Interviewer: An arginine on a helix of the target, the Kribbella excreted virulence factor EspC, meets both charged and nonpolar side chains of a 76-residue minibinder.

The target sequence is MSQPMEDRTVTANQARAEYEAKCQEIKGIETAKRYLEELLSKLMQRCEPLVAFHTVGDTMYAVDSFWMLLNMYADAERKLSDAKAARDYTYAVWQSASAEPHRG

The starting binder is MKEAEERLKKMSLEELDELEEKLEKKYEGDEMALFKIHLIIGLAPMAKAGAGGAAEVIENFLKDEENSKFIEKVLN

Predicted starting complex, target first:
Amino acid sequence: MSQPMEDRTVTANQARAEYEAKCQEIKGIETAKRYLEELLSKLMQRCEPLVAFHTVGDTMYAVDSFWMLLNMYADAERKLSDAKAARDYTYAVWQSASAEPHRG
Amino acid sequence: MKEAEERLKKMSLEELDELEEKLEKKYEGDEMALFKIHLIIGLAPMAKAGAGGAAEVIENFLKDEENSKFIEKVLN
Repeated sequence: MSQPMEDRTVTANQARAEYEAKCQEIKGIETAKRYLEELLSKLMQRCEPLVAFHTVGDTMYAVDSFWMLLNMYADAERKLSDAKAARDYTYAVWQSASAEPHRG
Repeated sequence: MKEAEERLKKMSLEELDELEEKLEKKYEGDEMALFKIHLIIGLAPMAKAGAGGAAEVIENFLKDEENSKFIEKVLN
């Protein structure tokens, strides 16, 4: 049995599905980043009274909270970068599996 | 402790906003209480989605028995 021609619709459909899943993952990460940005902004507005009164325990609690939130944000940034790279890879696989780079 | 976290995660964004506004009025002038209130309510949607770290911060807050009782009272 000779090898079939390059038309592998199953492979192209699988690559397209993976691409679309990564697009959805990216949207989810961007939503989580928006929640973190809003929370960080809200908490920054509350920090001035704590600084003005210089209570050590309260200051340390606020610092620890910002550290945790900033680490969560940095992690989301890394996951977003990885997901975008995976999206671009799966897009390229989908285009290659289509066997024809015609655009128009 | 875990019960209060689950209650917060079940609340809609609108319910959380209303709760936050109610608590802002109740704790006006207590800036550390307000900081903690905003932190916990803001983290609830992220903990529901499984975002890293959010559930841990909520759990640490609720380890304090007075904080846990406070949240339960407001939620009920």

How does the binder sit around that residue, the target's Arg46?

Designer: Its third helix supplies most of the contacts, running past Arg46 and across neighboring nonpolar surface. All structures and binding outcomes here are computed, with none measured. Each variant is compared with the baseline, the best design up to that point.

Interviewer: The binder's His38 rests against the target's Lys42 and Arg46, hydrogen bonding to the arginine. Does His38Asn strengthen binding?

Designer: Yes, predicted binding strengthens, and this becomes the baseline. Asn38 keeps the hydrogen bond and the Lys42 contact. The binder's Met32 and Phe35 gain the target's Phe53 and Cys47, respectively, while its Glu31 leaves Arg46 for the target's Ala52. The smaller amide may let the helix settle better.

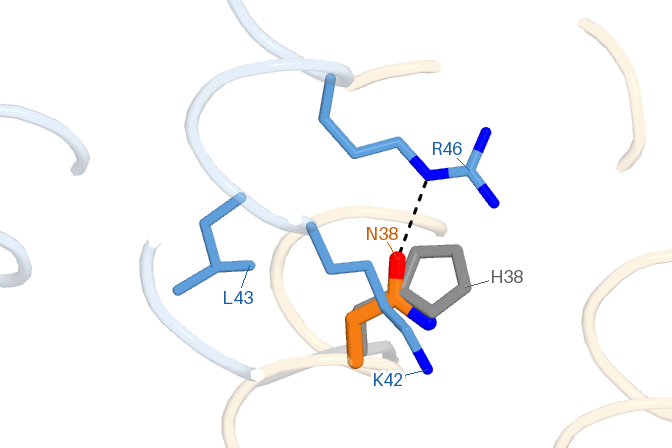
His38Asn beside the target's Lys42, Leu43 and Arg46, with the old side chain gray, the new one orange and target residues blue. Dashes in these pictures mark polar contacts in a single prediction; the text follows the consensus of the predictions, so the two can differ.

Interviewer: The binder's Glu31 now lies against the target's Ala52 and Phe53. How does Glu31Arg change binding?

Designer: It leaves predicted binding as is, so the baseline stays. Arg31 keeps both contacts and hydrogen bonds to the backbone of the target's Glu48. The position seems to accept either charge.

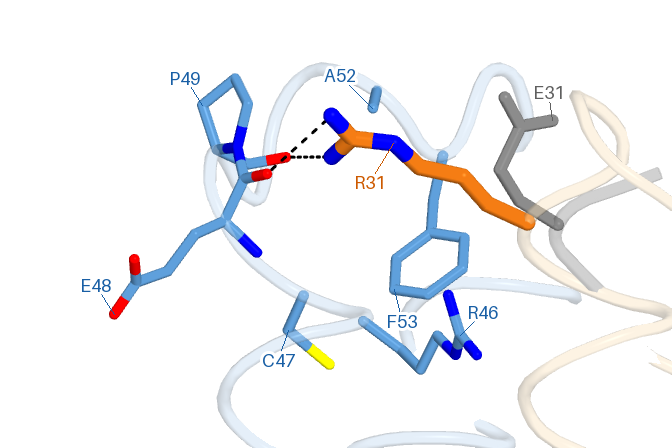
Glu31Arg with the target's Arg46, Glu48, Ala52 and Phe53.

Interviewer: The binder's Lys36 leans on the target's Tyr61. Where does Lys36Phe stand against the baseline?

Designer: Far behind in predicted binding. Phe36 still touches Tyr61, so the contacts alone don't explain it. Lysine's charge or flexibility may matter.

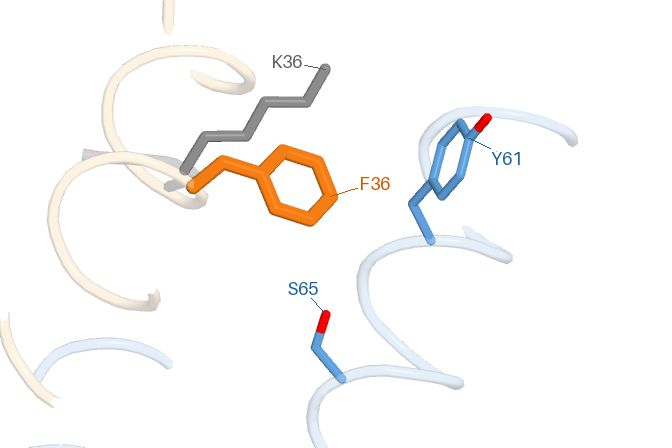
Lys36Phe near the target's Tyr61 and Ser65.

Interviewer: The binder's Phe35 nestles among the target's Leu43, Cys47, Phe53, Tyr61, Ala62, Ser65 and Phe66. With Phe35Glu, would the complex be more or less stable?

Designer: Much less stable, by prediction, and no reliable binding arrangement emerges. Burying a charge in this largely nonpolar pocket is probably costly, as is losing the ring that fills it.

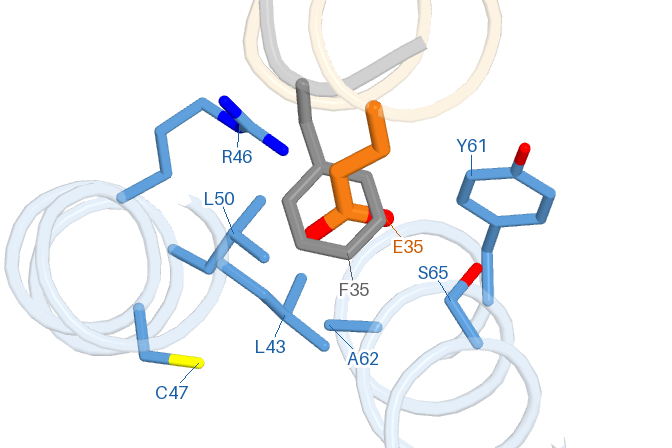
Phe35Glu amid target residues including Leu43, Cys47, Tyr61 and Ala62.

Interviewer: The binder's Glu24 forms a salt bridge with the target's Arg46. Is Glu24Phe predicted to bind more strongly?

Designer: No, it appears to bind more weakly. The ring only grazes Arg46, which pairs with the binder's Glu31 instead, and the binder's Asn38 shifts from the target's Lys42 to Leu43. A bulky hydrophobe may suit this polar spot poorly.

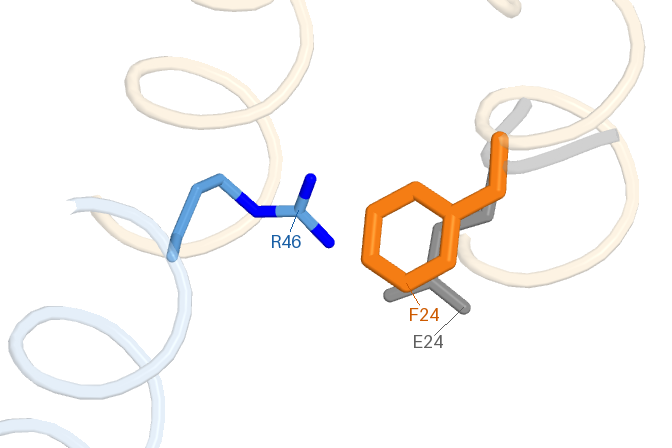
Glu24Phe beside the target's Arg46.

Interviewer: The binder's Met32 lies across the target's Phe53, Asp58 and Tyr61. Does Met32Arg strengthen binding?

Designer: No, predicted binding gets weaker. Arg32 forms a salt bridge with Asp58 but gives up both aromatic rings, and the binder's Lys36 loses Tyr61 too. An exposed charge pair apparently cannot repay that lost packing.

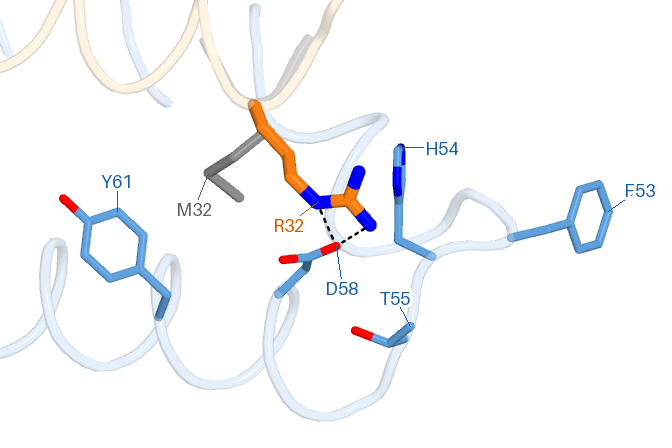
Met32Arg with the target's Phe53, Asp58 and Tyr61.

Interviewer: Back to the binder's Lys36, against the target's Tyr61. What does Lys36Leu do to binding?

Designer: It erodes predicted binding, though less than phenylalanine does. Leu36 also keeps the Tyr61 contact. Both hydrophobic replacements trail lysine, suggesting a preference for a flexible, charged side chain.

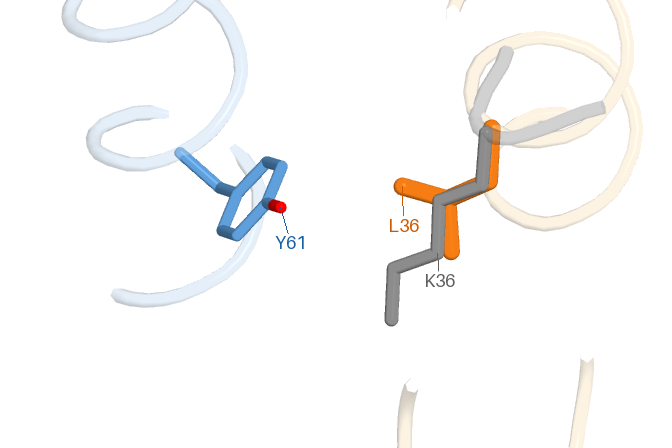
Lys36Leu beside the target's Tyr61.

Interviewer: The binder's Glu24 pairs with the target's Arg46, and its Phe35 fills the nonpolar pocket. Where does a variant with Glu24Lys and Phe35Leu stand?

Designer: Far behind the baseline in predicted binding, with no dependable placement on the target. Lysine could repel Arg46 and leucine could underfill the pocket, but their effects can't be separated.

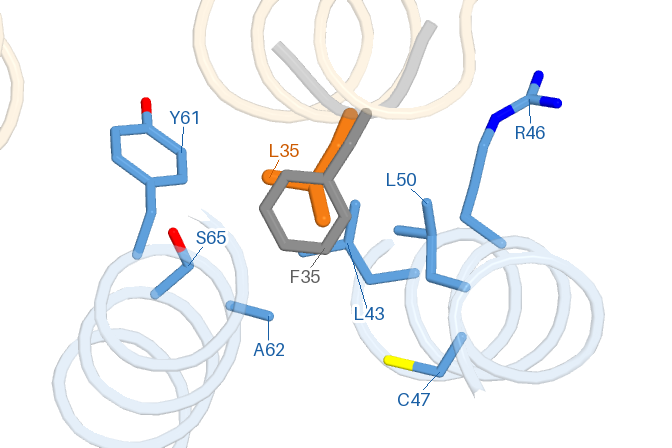
Phe35Leu amid target residues including Leu43, Arg46, Tyr61 and Ala62.

Interviewer: The binder's Asn60 has no lasting target contact, and its Asn67 just brushes the target's Tyr61. Would Asn60Asp with Asn67Asp make the complex more or less stable?

Designer: About equally stable in the prediction, so neither is kept. Asp60 stays clear and Asp67 still only brushes Tyr61. These charges probably sit too far out to matter.

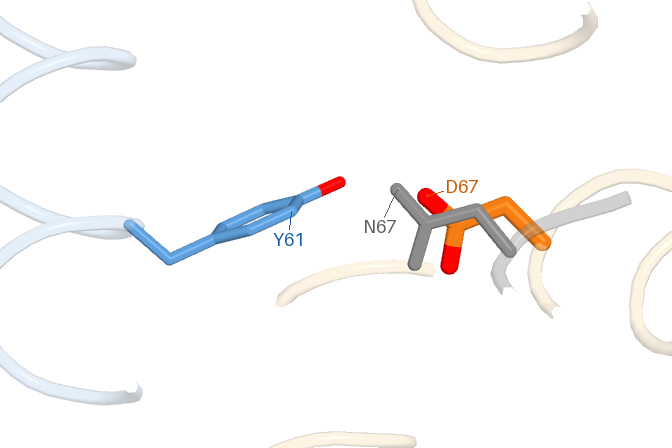
Asn67Asp near the target's Tyr61.

Interviewer: The binder's Leu13 hardly reaches the target's Tyr35. Is Leu13Met predicted to bind more strongly?

Designer: No, it appears comparable, and leucine stays. Met13 does settle against Tyr35, and the binder's Glu31 pairs with the target's Arg46, but these contacts seem to add little.

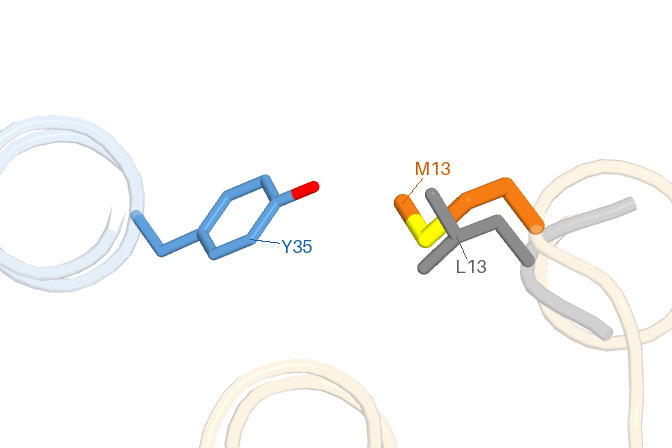
Leu13Met beside the target's Tyr35.

Interviewer: Consider the binder's Phe35 again, in the pocket bounded by the target's Leu43, Phe53, Tyr61 and Phe66. Does Phe35Met strengthen binding?

Designer: No, predicted binding gets much weaker. Met35 touches the target's Leu43, Arg46, Cys47, Leu50 and Ala62, but misses the aromatic residues, and the binder's Met32 also loses Phe53. The pocket seems to need a broad ring, beyond mere hydrophobicity.

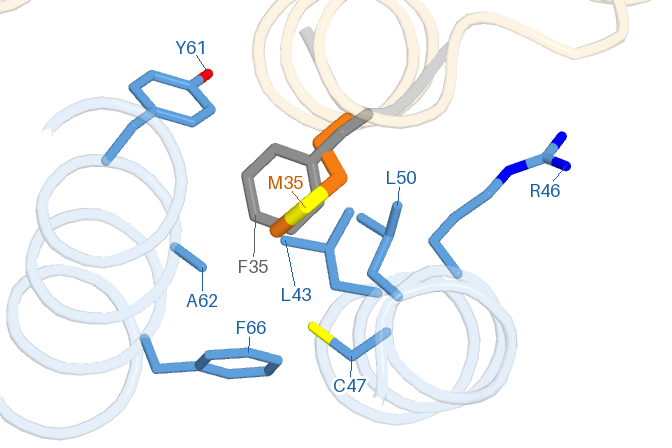
Phe35Met amid target residues including Leu43, Cys47, Leu50, Tyr61 and Phe66.

Interviewer: The binder's Leu13 and Gly42 only skim the target's Tyr35 and Leu39, respectively. How do Leu13Lys and Gly42Ser together change binding?

Designer: They erode predicted binding, even though Lys13 now rests on Tyr35 and Ser42 on Leu39. Polar groups may be unwelcome on this nonpolar surface, or serine may crowd it. Neither replacement can be singled out.

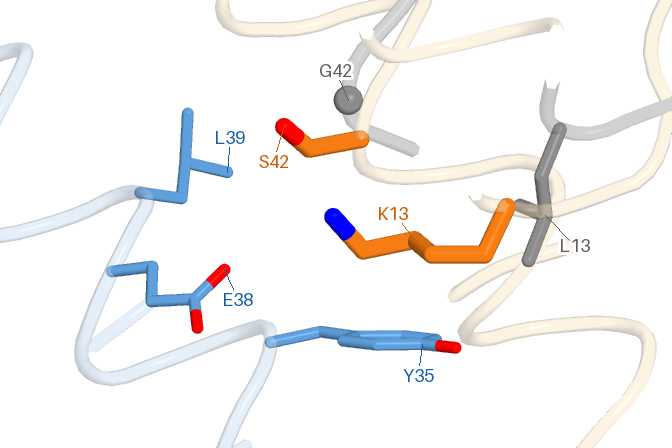
Gly42Ser and Leu13Lys with the target's Tyr35, Glu38 and Leu39.

Interviewer: The binder's Glu24 still has its salt bridge to the target's Arg46. Where does Glu24Asn stand?

Designer: Level with the baseline in predicted binding, so glutamate remains. Asn24 scarcely meets Arg46, but the binder's Glu31 takes up the pairing. The bridge from position 24 looks dispensable, which suggests that phenylalanine's drawback there is its bulk or hydrophobicity.

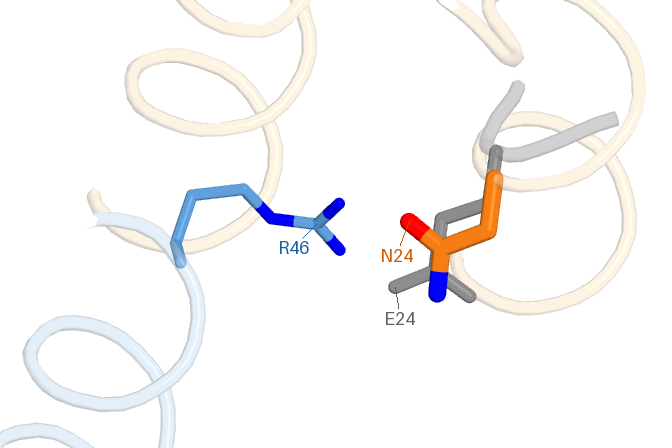
Glu24Asn beside the target's Arg46.

Interviewer: The binder's Asn38 touches the target's Lys42 and hydrogen bonds to its Arg46. Would Asn38Glu make the complex more or less stable?

Designer: Less stable, as modelled. Glu38 forms salt bridges with both and touches the target's Leu43, but the binder's Glu20 loses its bridge to Lys42. The new charge may compete with nearby glutamates and be costly to shield from water.

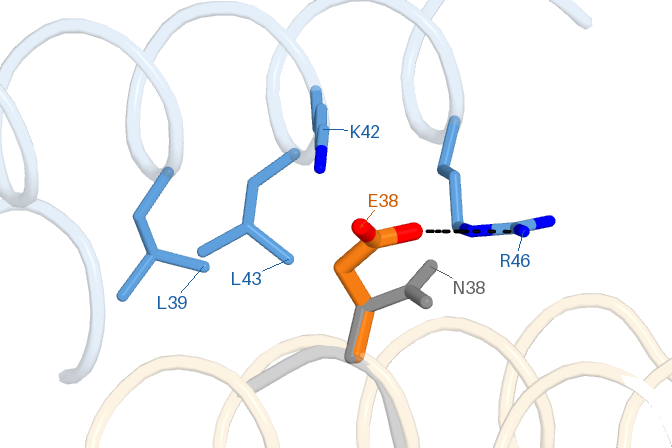
Asn38Glu with the target's Leu39, Lys42, Leu43 and Arg46.

Interviewer: The binder's Glu31 contacts the target's Ala52 and Phe53, while its Gly42 skims the target's Leu39. Is a variant with Glu31Val and Gly42Phe predicted to bind more strongly?

Designer: No, it appears to bind far more weakly, and its position on the target is uncertain. A ring in glycine's place could clash, and valine favors helices less than glutamate does. Either or both may be responsible.

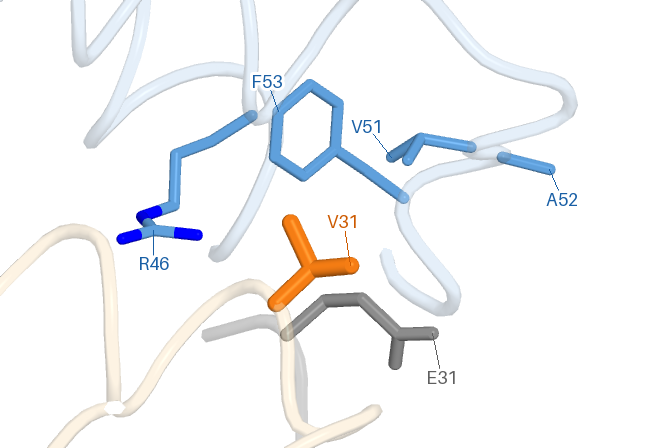
Glu31Val with the target's Arg46, Val51, Ala52 and Phe53.

Interviewer: On the binder's fourth helix, Val57 sits against the target's Met68. Does Val57Ala strengthen binding?

Designer: Yes, predicted binding strengthens, making this the new baseline. Ala57 keeps the Met68 contact, and the binder's Asn67 gains a hydrogen bond to the target's Tyr61. The smaller, helix-friendly residue may allow a closer approach.

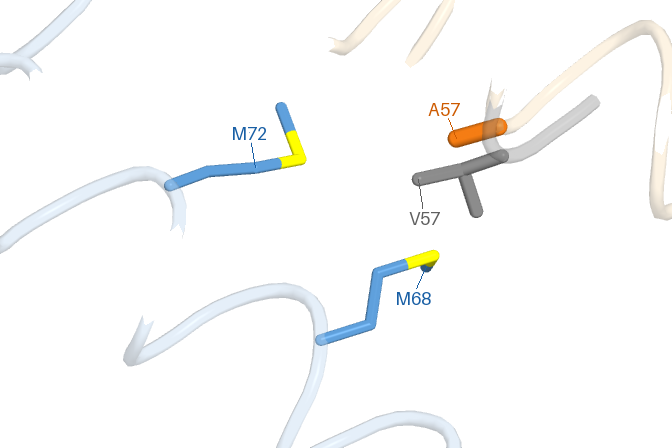
Val57Ala near the target's Met68 and Met72.

Interviewer: In this baseline, the binder's Glu31 forms a salt bridge with the target's Arg46. What does Glu31Arg do here?

Designer: It again leaves predicted binding as is, and glutamate stays. Arg31 exchanges the bridge for contact with the target's Ala52 and a hydrogen bond to the backbone of its Glu48, apparently an even trade.

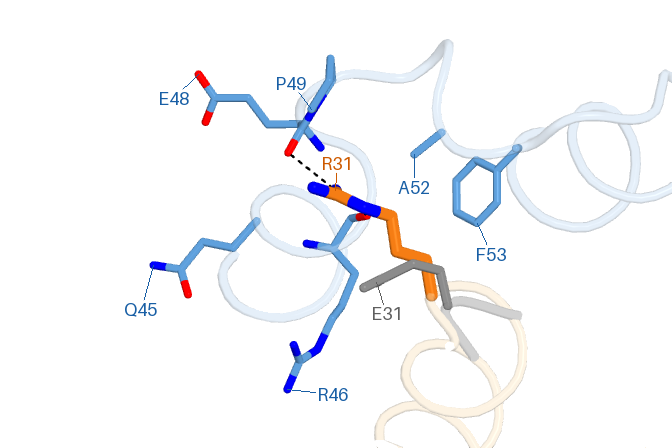
Glu31Arg with the target's Arg46, Glu48 and Ala52.

Interviewer: The binder's Leu13 and Pro45 both now rest on the target's Tyr35. Where does a variant with Leu13Val and Pro45Lys stand?

Designer: Ahead of the baseline in predicted binding, and both are kept. Both new residues touch Tyr35, and Lys45 adds a salt bridge to the target's Glu38. The binder's Leu43 gains the target's Met68, and its Ala49 gains the target's Thr31 and Ala32. The added charge pair or relief of proline's helical strain could help, but neither replacement can take the credit alone.

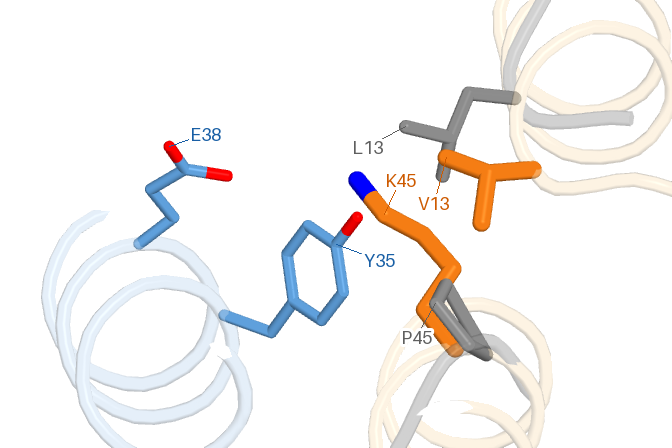
Pro45Lys and Leu13Val with the target's Tyr35 and Glu38.

Interviewer: Which design comes out best overall?

Designer: That one, carrying Leu13Val, His38Asn, Pro45Lys and Val57Ala. Its predicted binding is far better than the starting design's, and its interface is modelled with confidence.

Its sequence is MKEAEERLKKMSVEELDELEEKLEKKYEGDEMALFKINLIIGLAKMAKAGAGGAAEAIENFLKDEENSKFIEKVLN

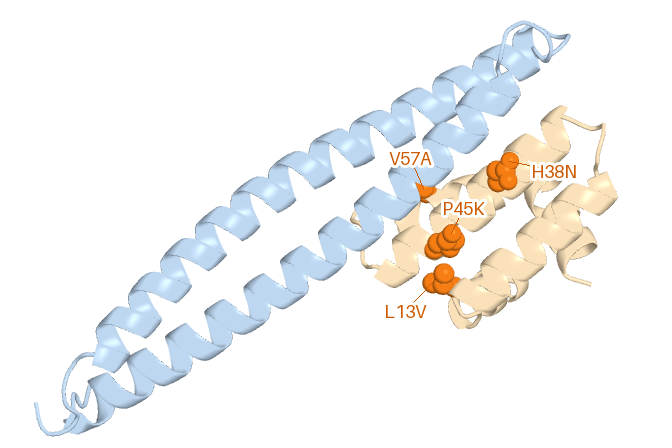
The final complex, with the target pale blue, the binder pale orange and side chains that differ from the start as orange spheres.

Interviewer: What does this target want from a binder?

Designer: The predictions favor an aromatic ring at binder position 35 in the nonpolar pocket, flanked by Met32 and Lys36 against the target's Tyr61. They favor a small neutral hydrogen-bonding residue at binder position 38, facing the target's Arg46, and alanine at 57, facing its Met68. The binder's Val13 and Lys45 are favored as a pair around the target's Tyr35, while positions 24 and 31 tolerate some polar alternatives.

They disfavor losing the ring at binder position 35, hydrophobic replacements at 36, a bulky ring at 24, and charges at 32 or 38 even when these make salt bridges. Glycine is the cautious choice at 42, though its replacements appear only alongside other changes.